Biochemist: The target is a PQQ-binding-like beta-propeller repeat protein from Lactobacillus helveticus, with this sequence: MYIYASNNDKIFKISAQNGKIVWQRKVNGNVHRHTVIADSQAVYYTTLKGEFGSLKLKNGTVNWKVNIEEGIITPPTVINGSLLIIGDSSIYVVDKKEGLIYQKIPTGHSPYSAATIFRNRVFLGAGEPPINGLLFCFEFNQGVNNNLEISQDFYVGNTLNSKKL

The starting design is a 74-residue minibinder: GLGVPKEIAEPLIPIVDKILKALDKLFDKVMKIVNKLKDKDPKNADKIFDEGLKIAKVIFKPKRIMRNLKAALQ

Folding the sequences together gives this model.
């Protein structure tokens, strides 16, 4: 059993049985809140400096990495075969296997928290105090890349059709 | 474009790049300080990170503006 953790600009794979570091990898910038996401295929990460990537579970070598031109303050979210990357002013939908950005959706607002997934919908809180937050909701279909229509000013559930074909 | 003549826009691009690099260096310095403070006070590391993030986010906006300006000059 392994734990994947971060501190500062490093990602660690740690044995839960003996606490020993199996591997570590330096990345470009701080890993958000010392959190990485792992699935059966890889470790995924984001950095405040705008790097995101995929590392091999076994040895921590890079599968792929991408830099966007804005900071990333939330962990990545895995959605089917995709990653959702939430930048300071845009949302990026990324192919999980190869790291290709196939959608970029400007929001103009920083997120407050990681995205929440329910069924085929993504919910994202954004905005700045004391101005009330915005709640983005966008939808995608299973097995099909879709263009999302979102309202930068809407509150909960305004985007019922996520396709921008 | 901004509709800026080419002879004005082209020399401005290297200046915008220097500003972007300076903003990157400032960001790196802020996060280096945050990391040192977190290491010295692990029980407050999450709070220190959150405060550092607020400062770091102040840098995101001018960096975005400069990048948009660079794109408009090209």
């Amino acid at each position: 059993m392994y734990i994947y953790a971060s501190n500062n600009d490093k990602i660690f794979k740690i044995s839960a049985q003996n606490g020993k570091i199996v591997w570590q990898r330096k990345v470009n910038g701080n890993v958000h809140r010392h959190t990485v996401i792992a699935d059966s295929q890889a470790v995924y990460y984001t950095t405040l400096k705008g790097e995101f990537g995929s590392l091999k579970l076994k040895n921590g070598t890079v599968n792929w990495k991408v830099n966007i031109e804005e900071g990333i303050i939330t962990p990545p979210t895995v959605i089917n075969g995709s990653l959702l990357i939430i930048g300071d002013s845009s949302i990026y939908v990324v192919d999980k296997k190869e790291g290709l950005i196939y959608q970029k959706i400007p929001t103009g607002h920083s997120p407050y928290s990681a995205a929440t997934i329910f069924r085929n919908r993504v919910f994202l809180g954004a905005g700045e105090p004391p101005i009330n937050g915005l709640l983005f909701c966008f939808e995608f279909n299973q097995g099909v890349n879709n263009n999302l229509e979102i309202s930068q000013d809407f509150y909960v559930g305004n985007t019922l059709n996520s396709k921008k074909l | 474009g901004l509709g800026v003549p080419k002879e004005i826009a082209e020399p401005l691009i290297p200046i915008v790049d220097k500003i972007l690099k300076a903003l990157d260096k400032l960001f790196d310095k802020v996060m280096k300080i945050v990391n040192k403070l977190k290491d010295k006070d692990p029980k407050n590391a999450d709070k220190i990170f959150d405060e550092g993030l607020k400062i770091a986010k102040v840098i995101f906006k001018p960096k975005r503006i400069m990048r948009n300006l660079k794109a408009a000059l090209q």

Where do they meet?

Structural biologist: Two binder helices lie across a site made almost entirely of target loops, including N30 to R33, L48 and K49, E69 to I73, and S110 to Y112. Every structure and outcome here is computed, with no experimental confirmation. Each trial is compared with the template, the best design so far.

Biochemist: The first trial is F to A at position 27, in helix 1, where the ring rests on the target's L48 and K49. Is the variant predicted to bind worse?

Structural biologist: Yes, worse, and it has no reliable pose. A methyl group probably cannot cover the leucine and the lysine's hydrocarbon stem as the ring does.

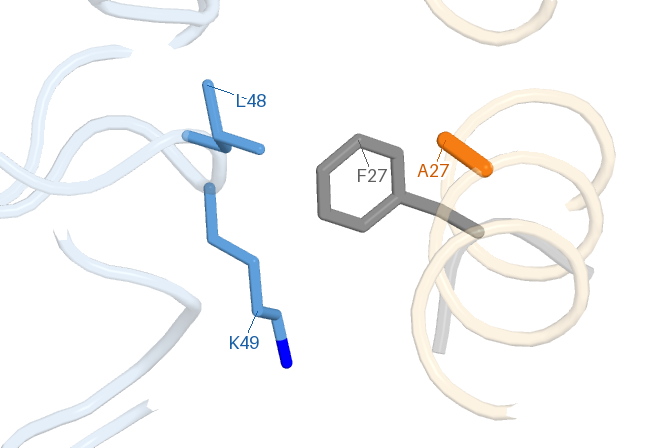
F to A at position 27 beside the target's L48 and K49, with the old side chain gray, the new one orange and target residues blue. Only one of the repeated predictions is pictured each time, with dashes for its possible hydrogen bonds; the description keeps to bonds found in a majority of the models.

Biochemist: Next come M to E at position 31 and K to R at position 57. The methionine touches the target's N30 and L48, and the lysine, in helix 2, touches its I73. How does predicted affinity compare?

Structural biologist: It outperforms the starting design, so both edits enter the template. E31 lies against the target's N30 and hydrogen-bonds to its backbone. R57 hydrogen-bonds to the target's S110 and P111 backbone and leans on Y112. Both new side chains suit exposed polar loops, but this trial cannot divide the credit.

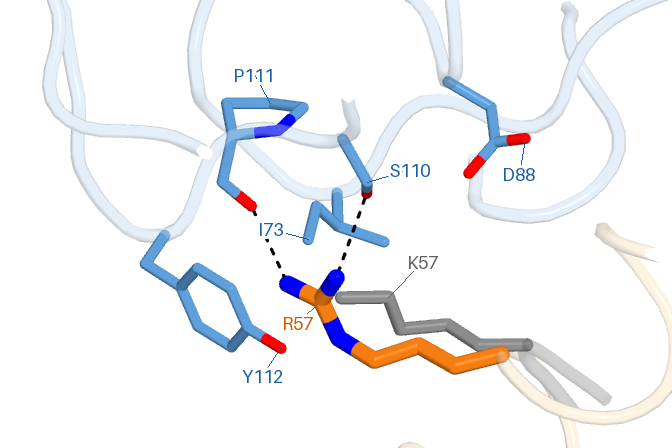
K to R at position 57, with the target's I73, D88, S110, P111 and Y112.

Biochemist: What would you expect L to E at position 53 to do to binding? The leucine sits against the target's L48 and I73.

Structural biologist: Probably very little, and the template stays. E53 hydrogen-bonds to the target's H32, while the binder's R57 loses touch with Y112. The polar gain may offset the lost packing.

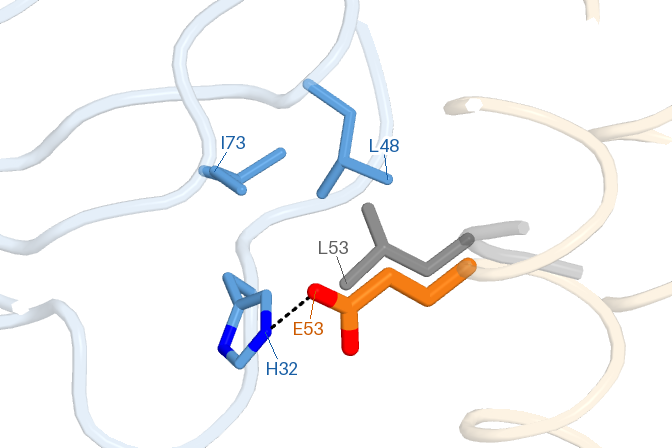
L to E at position 53, with the target's H32, L48 and I73.

Biochemist: Take A to K at position 45, in helix 2, which makes no steady target contact. Does predicted binding hold, rise or fall?

Structural biologist: It falls far short, with no dependable pose. Contacts do not explain this. A long, charged side chain might disturb how the binder's helices fit together.

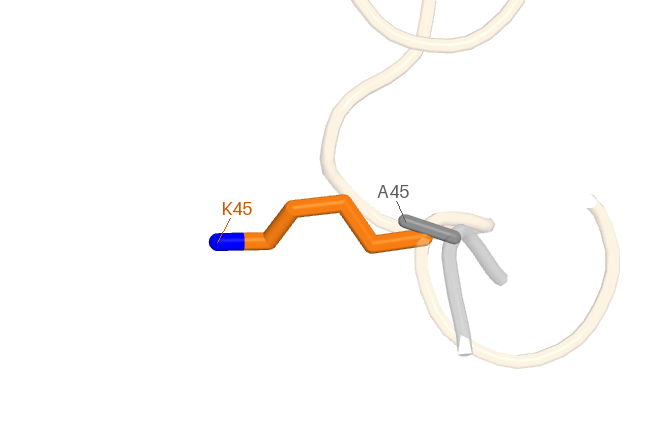
A to K at position 45, with no target residue close enough to draw.

Biochemist: Now F to I at position 27, again replacing the ring on the target's L48 and K49. Is this predicted to be the better binder?

Structural biologist: No, predicted worse. I27 reaches only L48. The binder's E31 picks up packing on both residues and its K38 bonds to the target's N7, but its F49 leaves L48, and its R64 and R67 lose salt bridges to the target's D88 and E69. Taken with the alanine result, this suggests the ring's breadth matters.

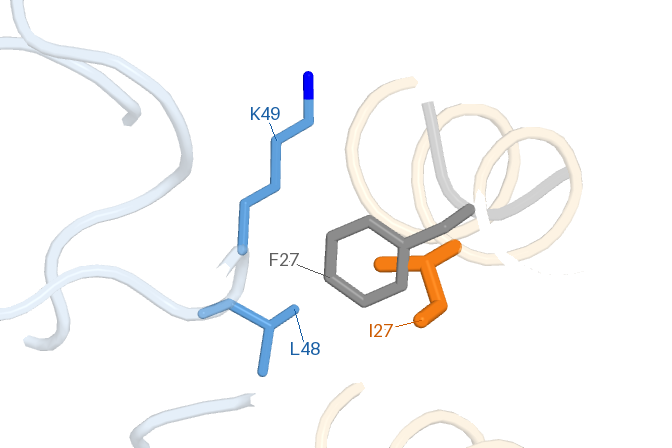
F to I at position 27, with the target's L48 and K49.

Biochemist: How would binding be expected to shift with F to Y at position 27 and F to I at position 60? The first ring covers the target's L48 and K49, the second its G71, I73 and D88.

Structural biologist: It would likely weaken greatly, and no clear pose emerges. Either the added hydroxyl or the lost ring could be responsible.

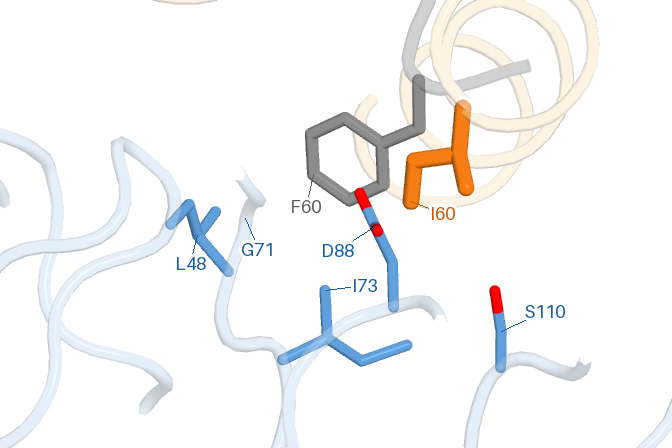
F to I at position 60, with the target's L48, G71, I73, D88 and S110.

Biochemist: Is F to I at position 60 alone, removing that ring from the target's G71, I73 and D88, predicted to bind worse than the template?

Structural biologist: Yes, far worse, again without a trustworthy pose. Glycine leaves the target's backbone exposed, and a flat ring probably lies on it better than a branched chain does. This edit suffices to explain the previous result, so tyrosine at 27 remains unjudged.

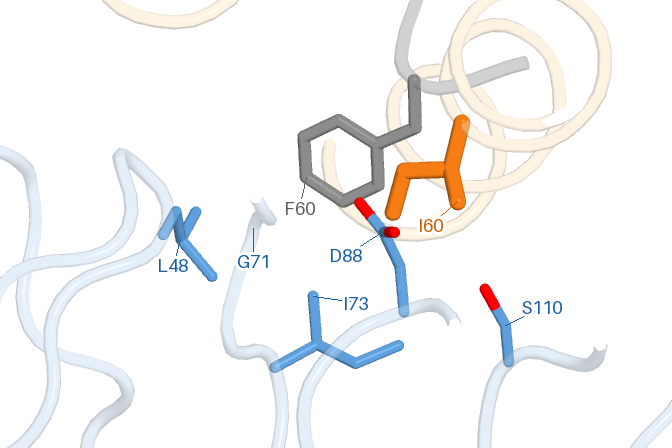
F to I at position 60 as a single edit, with the target's L48, G71, I73, D88 and S110.

Biochemist: N to E at position 68 changes a helix 2 residue with no lasting target contact. How does predicted affinity compare?

Structural biologist: It matches the template closely and is not kept. The glutamate finds no steady partner either, presumably leaving its charge in solvent.

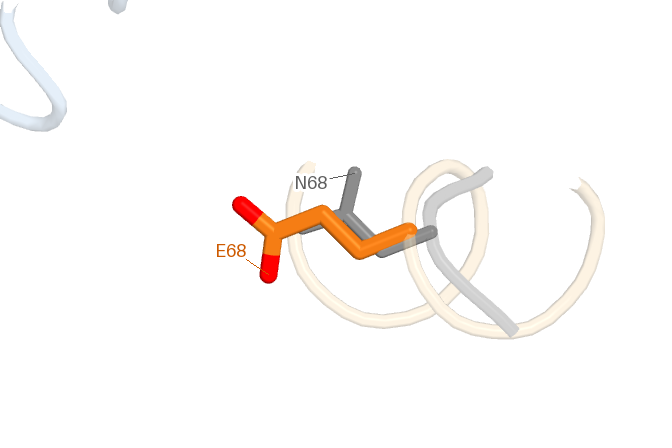
N to E at position 68, with no target residue near enough to show.

Biochemist: What would you expect from V to I at position 4, a binder loop residue that has no steady hold on the target?

Structural biologist: Probably no real change in binding, so the template stands. I4 also stays off the target. The salt bridge from the binder's R67 to the target's E69 drops out, apparently at little cost.

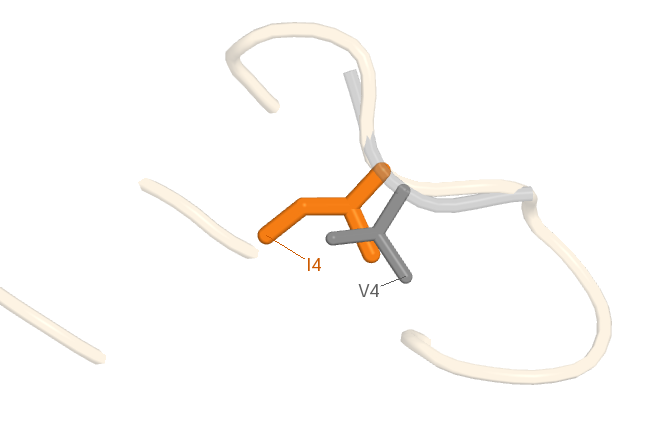
V to I at position 4, with no target residue within drawing range.

Biochemist: Consider E to K at position 31 with R to D at position 67. The glutamate bonds to the backbone of the target's N30, and the arginine holds its E69 by packing, a backbone hydrogen bond and a salt bridge. Is predicted binding retained, exceeded or reduced?

Structural biologist: Greatly reduced, and the pose is uncertain. D67 would face the target's acidic E69 and E70, and K31 would bring positive charge near its K49. Either reversal could repel, and neither is tried alone.

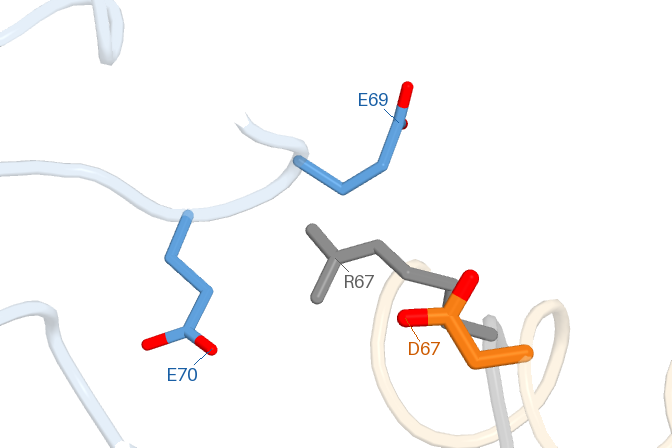
R to D at position 67, laid onto the earlier design's pose, with the target's E69 and E70.

Biochemist: D to E at position 28 alters the helix 1 residue that forms a salt bridge with the target's K49. Is the variant predicted to bind better?

Structural biologist: No, predicted worse. E28 keeps the bridge and adds packing on K49, while the binder's R57 loses contact with the target's Y112. The contacts give no clear explanation, though the shorter acid may hold the pair with less wobble.

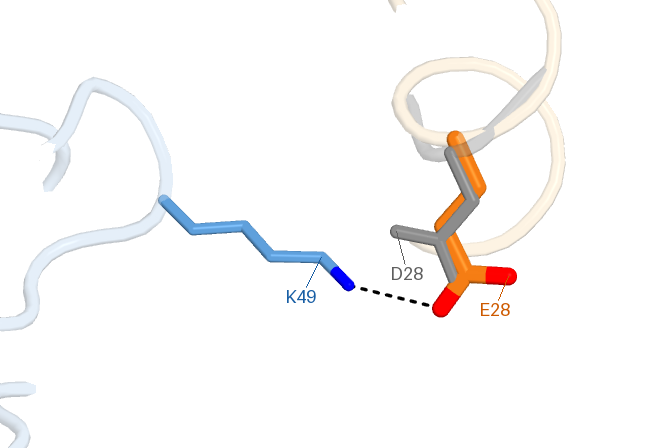
D to E at position 28, with the target's K49.

Biochemist: How might binding shift with K to Y at position 38, where the helix 1 lysine hydrogen-bonds to the target's N8?

Structural biologist: It would likely weaken sharply, with no convincing pose. A bulky, rigid ring may not fit beside the target's N7 and N8 as a flexible lysine does.

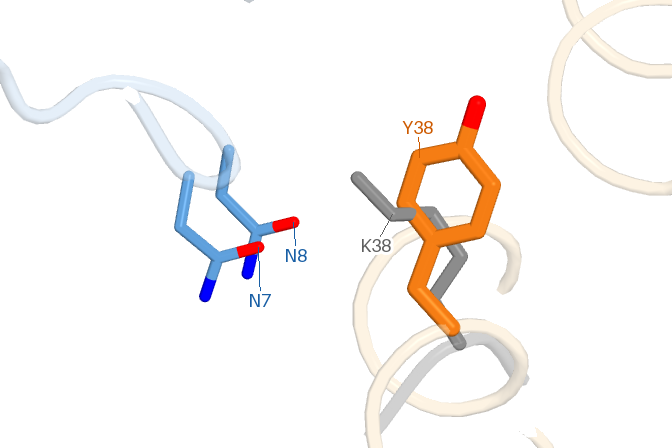
K to Y at position 38, laid onto the earlier design's pose, with the target's N7 and N8.

Biochemist: Then E to A at position 31 with R to L at position 57. The glutamate holds the target's N30, and the arginine its S110, P111 and Y112. Is predicted binding worse?

Structural biologist: Yes, much worse, and the binder cannot be placed with confidence. Neither new side chain can form hydrogen bonds, so either loss might matter.

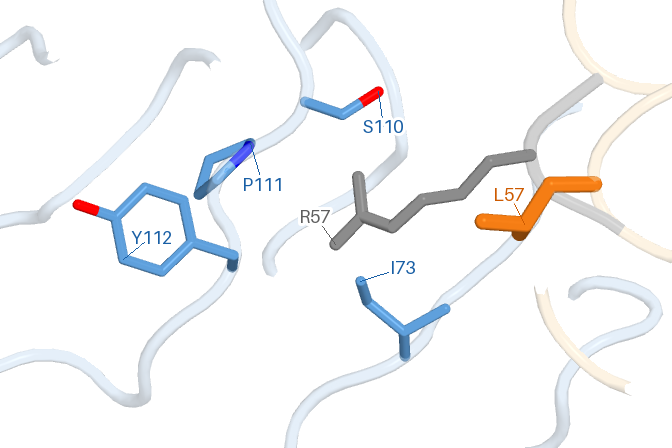
R to L at position 57, with the target's I73, S110, P111 and Y112.

Biochemist: D to R at position 46 replaces a helix 2 acid that rests on the target's R33 and forms a salt bridge with it. How does predicted affinity compare?

Structural biologist: It falls far short of the template, without a reliable pose. An attractive pair becomes two arginines side by side, which probably repel.

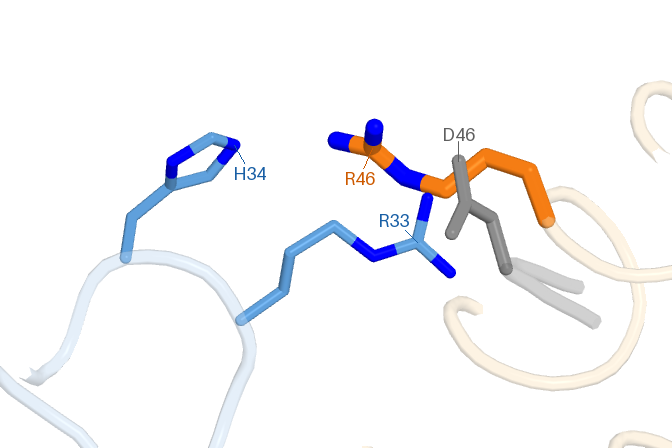
D to R at position 46, with the target's R33 and H34.

Biochemist: What would you expect of R to L at position 57 by itself, given the arginine's hydrogen bonds to the target's S110 and P111 and its contact with Y112?

Structural biologist: Probably much weaker binding, and again no pose is convincing. A short, greasy side chain seems ill suited to this polar loop. That alone could account for the earlier pairing, leaving the effect of alanine at 31 unknown.

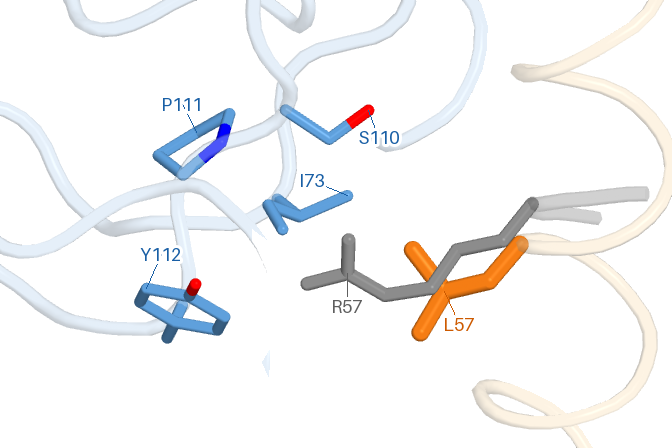
R to L at position 57 as a single edit, with the target's I73, S110, P111 and Y112.

Biochemist: Take K to G at position 38 with R to K at position 57. The old residues engage the target's N8 and its S110 to Y112 loop, respectively. Does predicted binding hold, rise or fall?

Structural biologist: It holds, and the template is unchanged. G38 makes no steady contact, and K57 only grazes the target's I73. The binder's F49 moves from the target's L48 to N30, its L53 leaves I73, and its D46 loses the bridge to R33. Contacts do not explain the tolerance, and the edits could mask each other. Still, tyrosine's problem at 38 looks more like bulk than a lost bond, and 57 may need a long, basic residue more than arginine specifically.

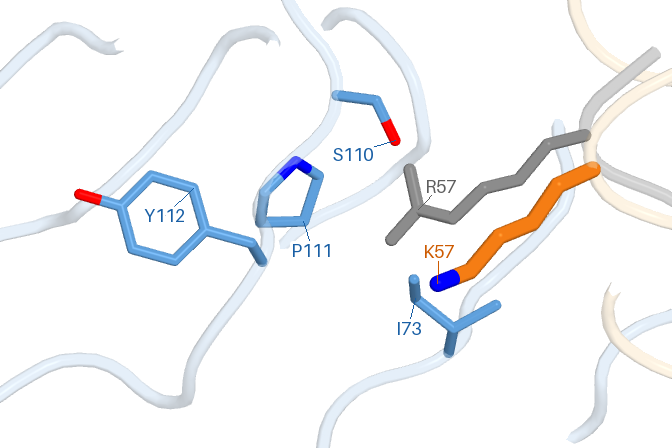
R to K at position 57, with the target's I73, S110, P111 and Y112.

Biochemist: G to E at position 52 changes a helix 2 residue without steady target contact. Is this predicted to be the better binder?

Structural biologist: Yes, predicted better, and it becomes the template. E52 hydrogen-bonds to the target's N30 and lies against N30 and L48. The binder's E31 also gains packing on the target's G29 and K49, plus a salt bridge to K49. The glutamate probably fills unused space, and replacing glycine may steady the helix.

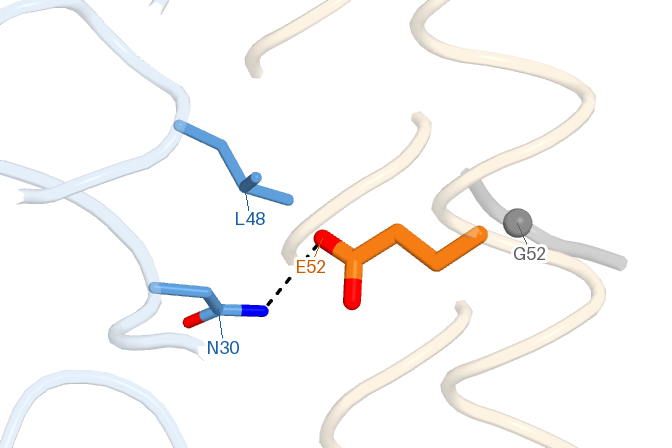
G to E at position 52, with the target's N30 and L48.

Biochemist: How would binding be expected to shift with F to E at position 49? This helix 2 ring sits on the target's H32 and L48.

Structural biologist: It would probably strengthen, and the edit joins the template. E49 lies against the target's H32 and R33, forming a salt bridge with R33 and a hydrogen bond to its backbone. The binder's D46 gains a backbone hydrogen bond to R33, and its D50 bonds to H32. Its D39 loses a bond to the target's N8, and E52 stops packing on N30. An acid seems to complement this basic loop better than a ring does.

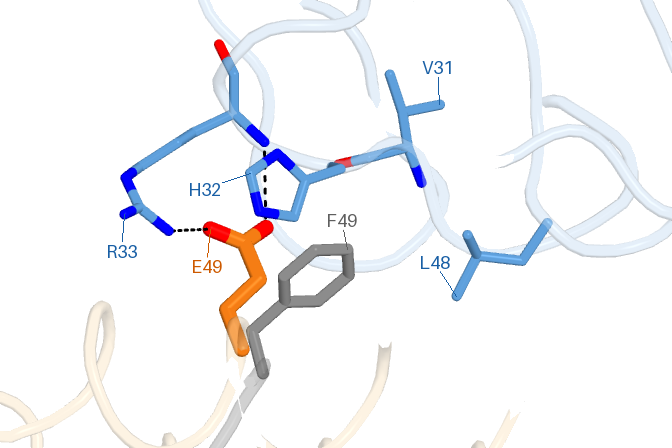
F to E at position 49, with the target's V31, H32, R33 and L48.

Biochemist: K to H at position 61 replaces a helix 2 lysine in a salt bridge with the target's E128. Is predicted binding worse?

Structural biologist: No, they are comparable, and the template stays. H61 merely brushes E128. At the target's D88, the binder's R64 trades its salt bridge for a backbone hydrogen bond, and its R67 takes over the bridge. The lysine's pairing may simply contribute little.

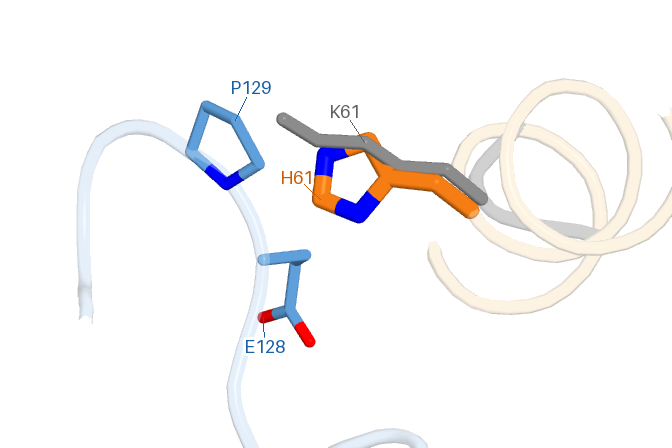
K to H at position 61, with the target's E128 and P129.

Biochemist: Which design is best overall?

Structural biologist: The one carrying M to E at position 31, F to E at position 49, G to E at position 52 and K to R at position 57. It is predicted to bind far better than the start, with a confidently modelled interface: GLGVPKEIAEPLIPIVDKILKALDKLFDKVEKIVNKLKDKDPKNADKIEDEELKIARVIFKPKRIMRNLKAALQ

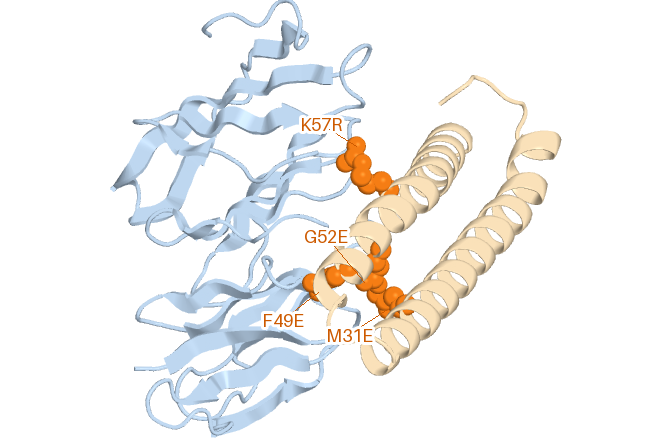
The whole final complex, with the target pale blue, the binder pale orange and side chains that differ from the start as orange spheres.

Biochemist: So what does this target want from a binder?

Structural biologist: The predictions favor two phenylalanine anchors, F27 on the target's L48 and K49, and F60 on its G71 and I73. They favor acids facing the target's polar, basic patches: D46 and E49 at R33, E52 at N30, and the short D28 at K49. Position 57 suits a long, basic side chain. E31, near the target's N30 and K49, and R67, at its E69, look useful, though neither is tested alone. Binder positions 4, 53, 61 and 68 tolerate the edits tried.

The predictions argue against smaller aliphatic residues at either anchor, positive charge facing the target's R33, leucine at 57, a bulky ring at 38, and lysine at 45, even though the alanine there has no steady contact with the target.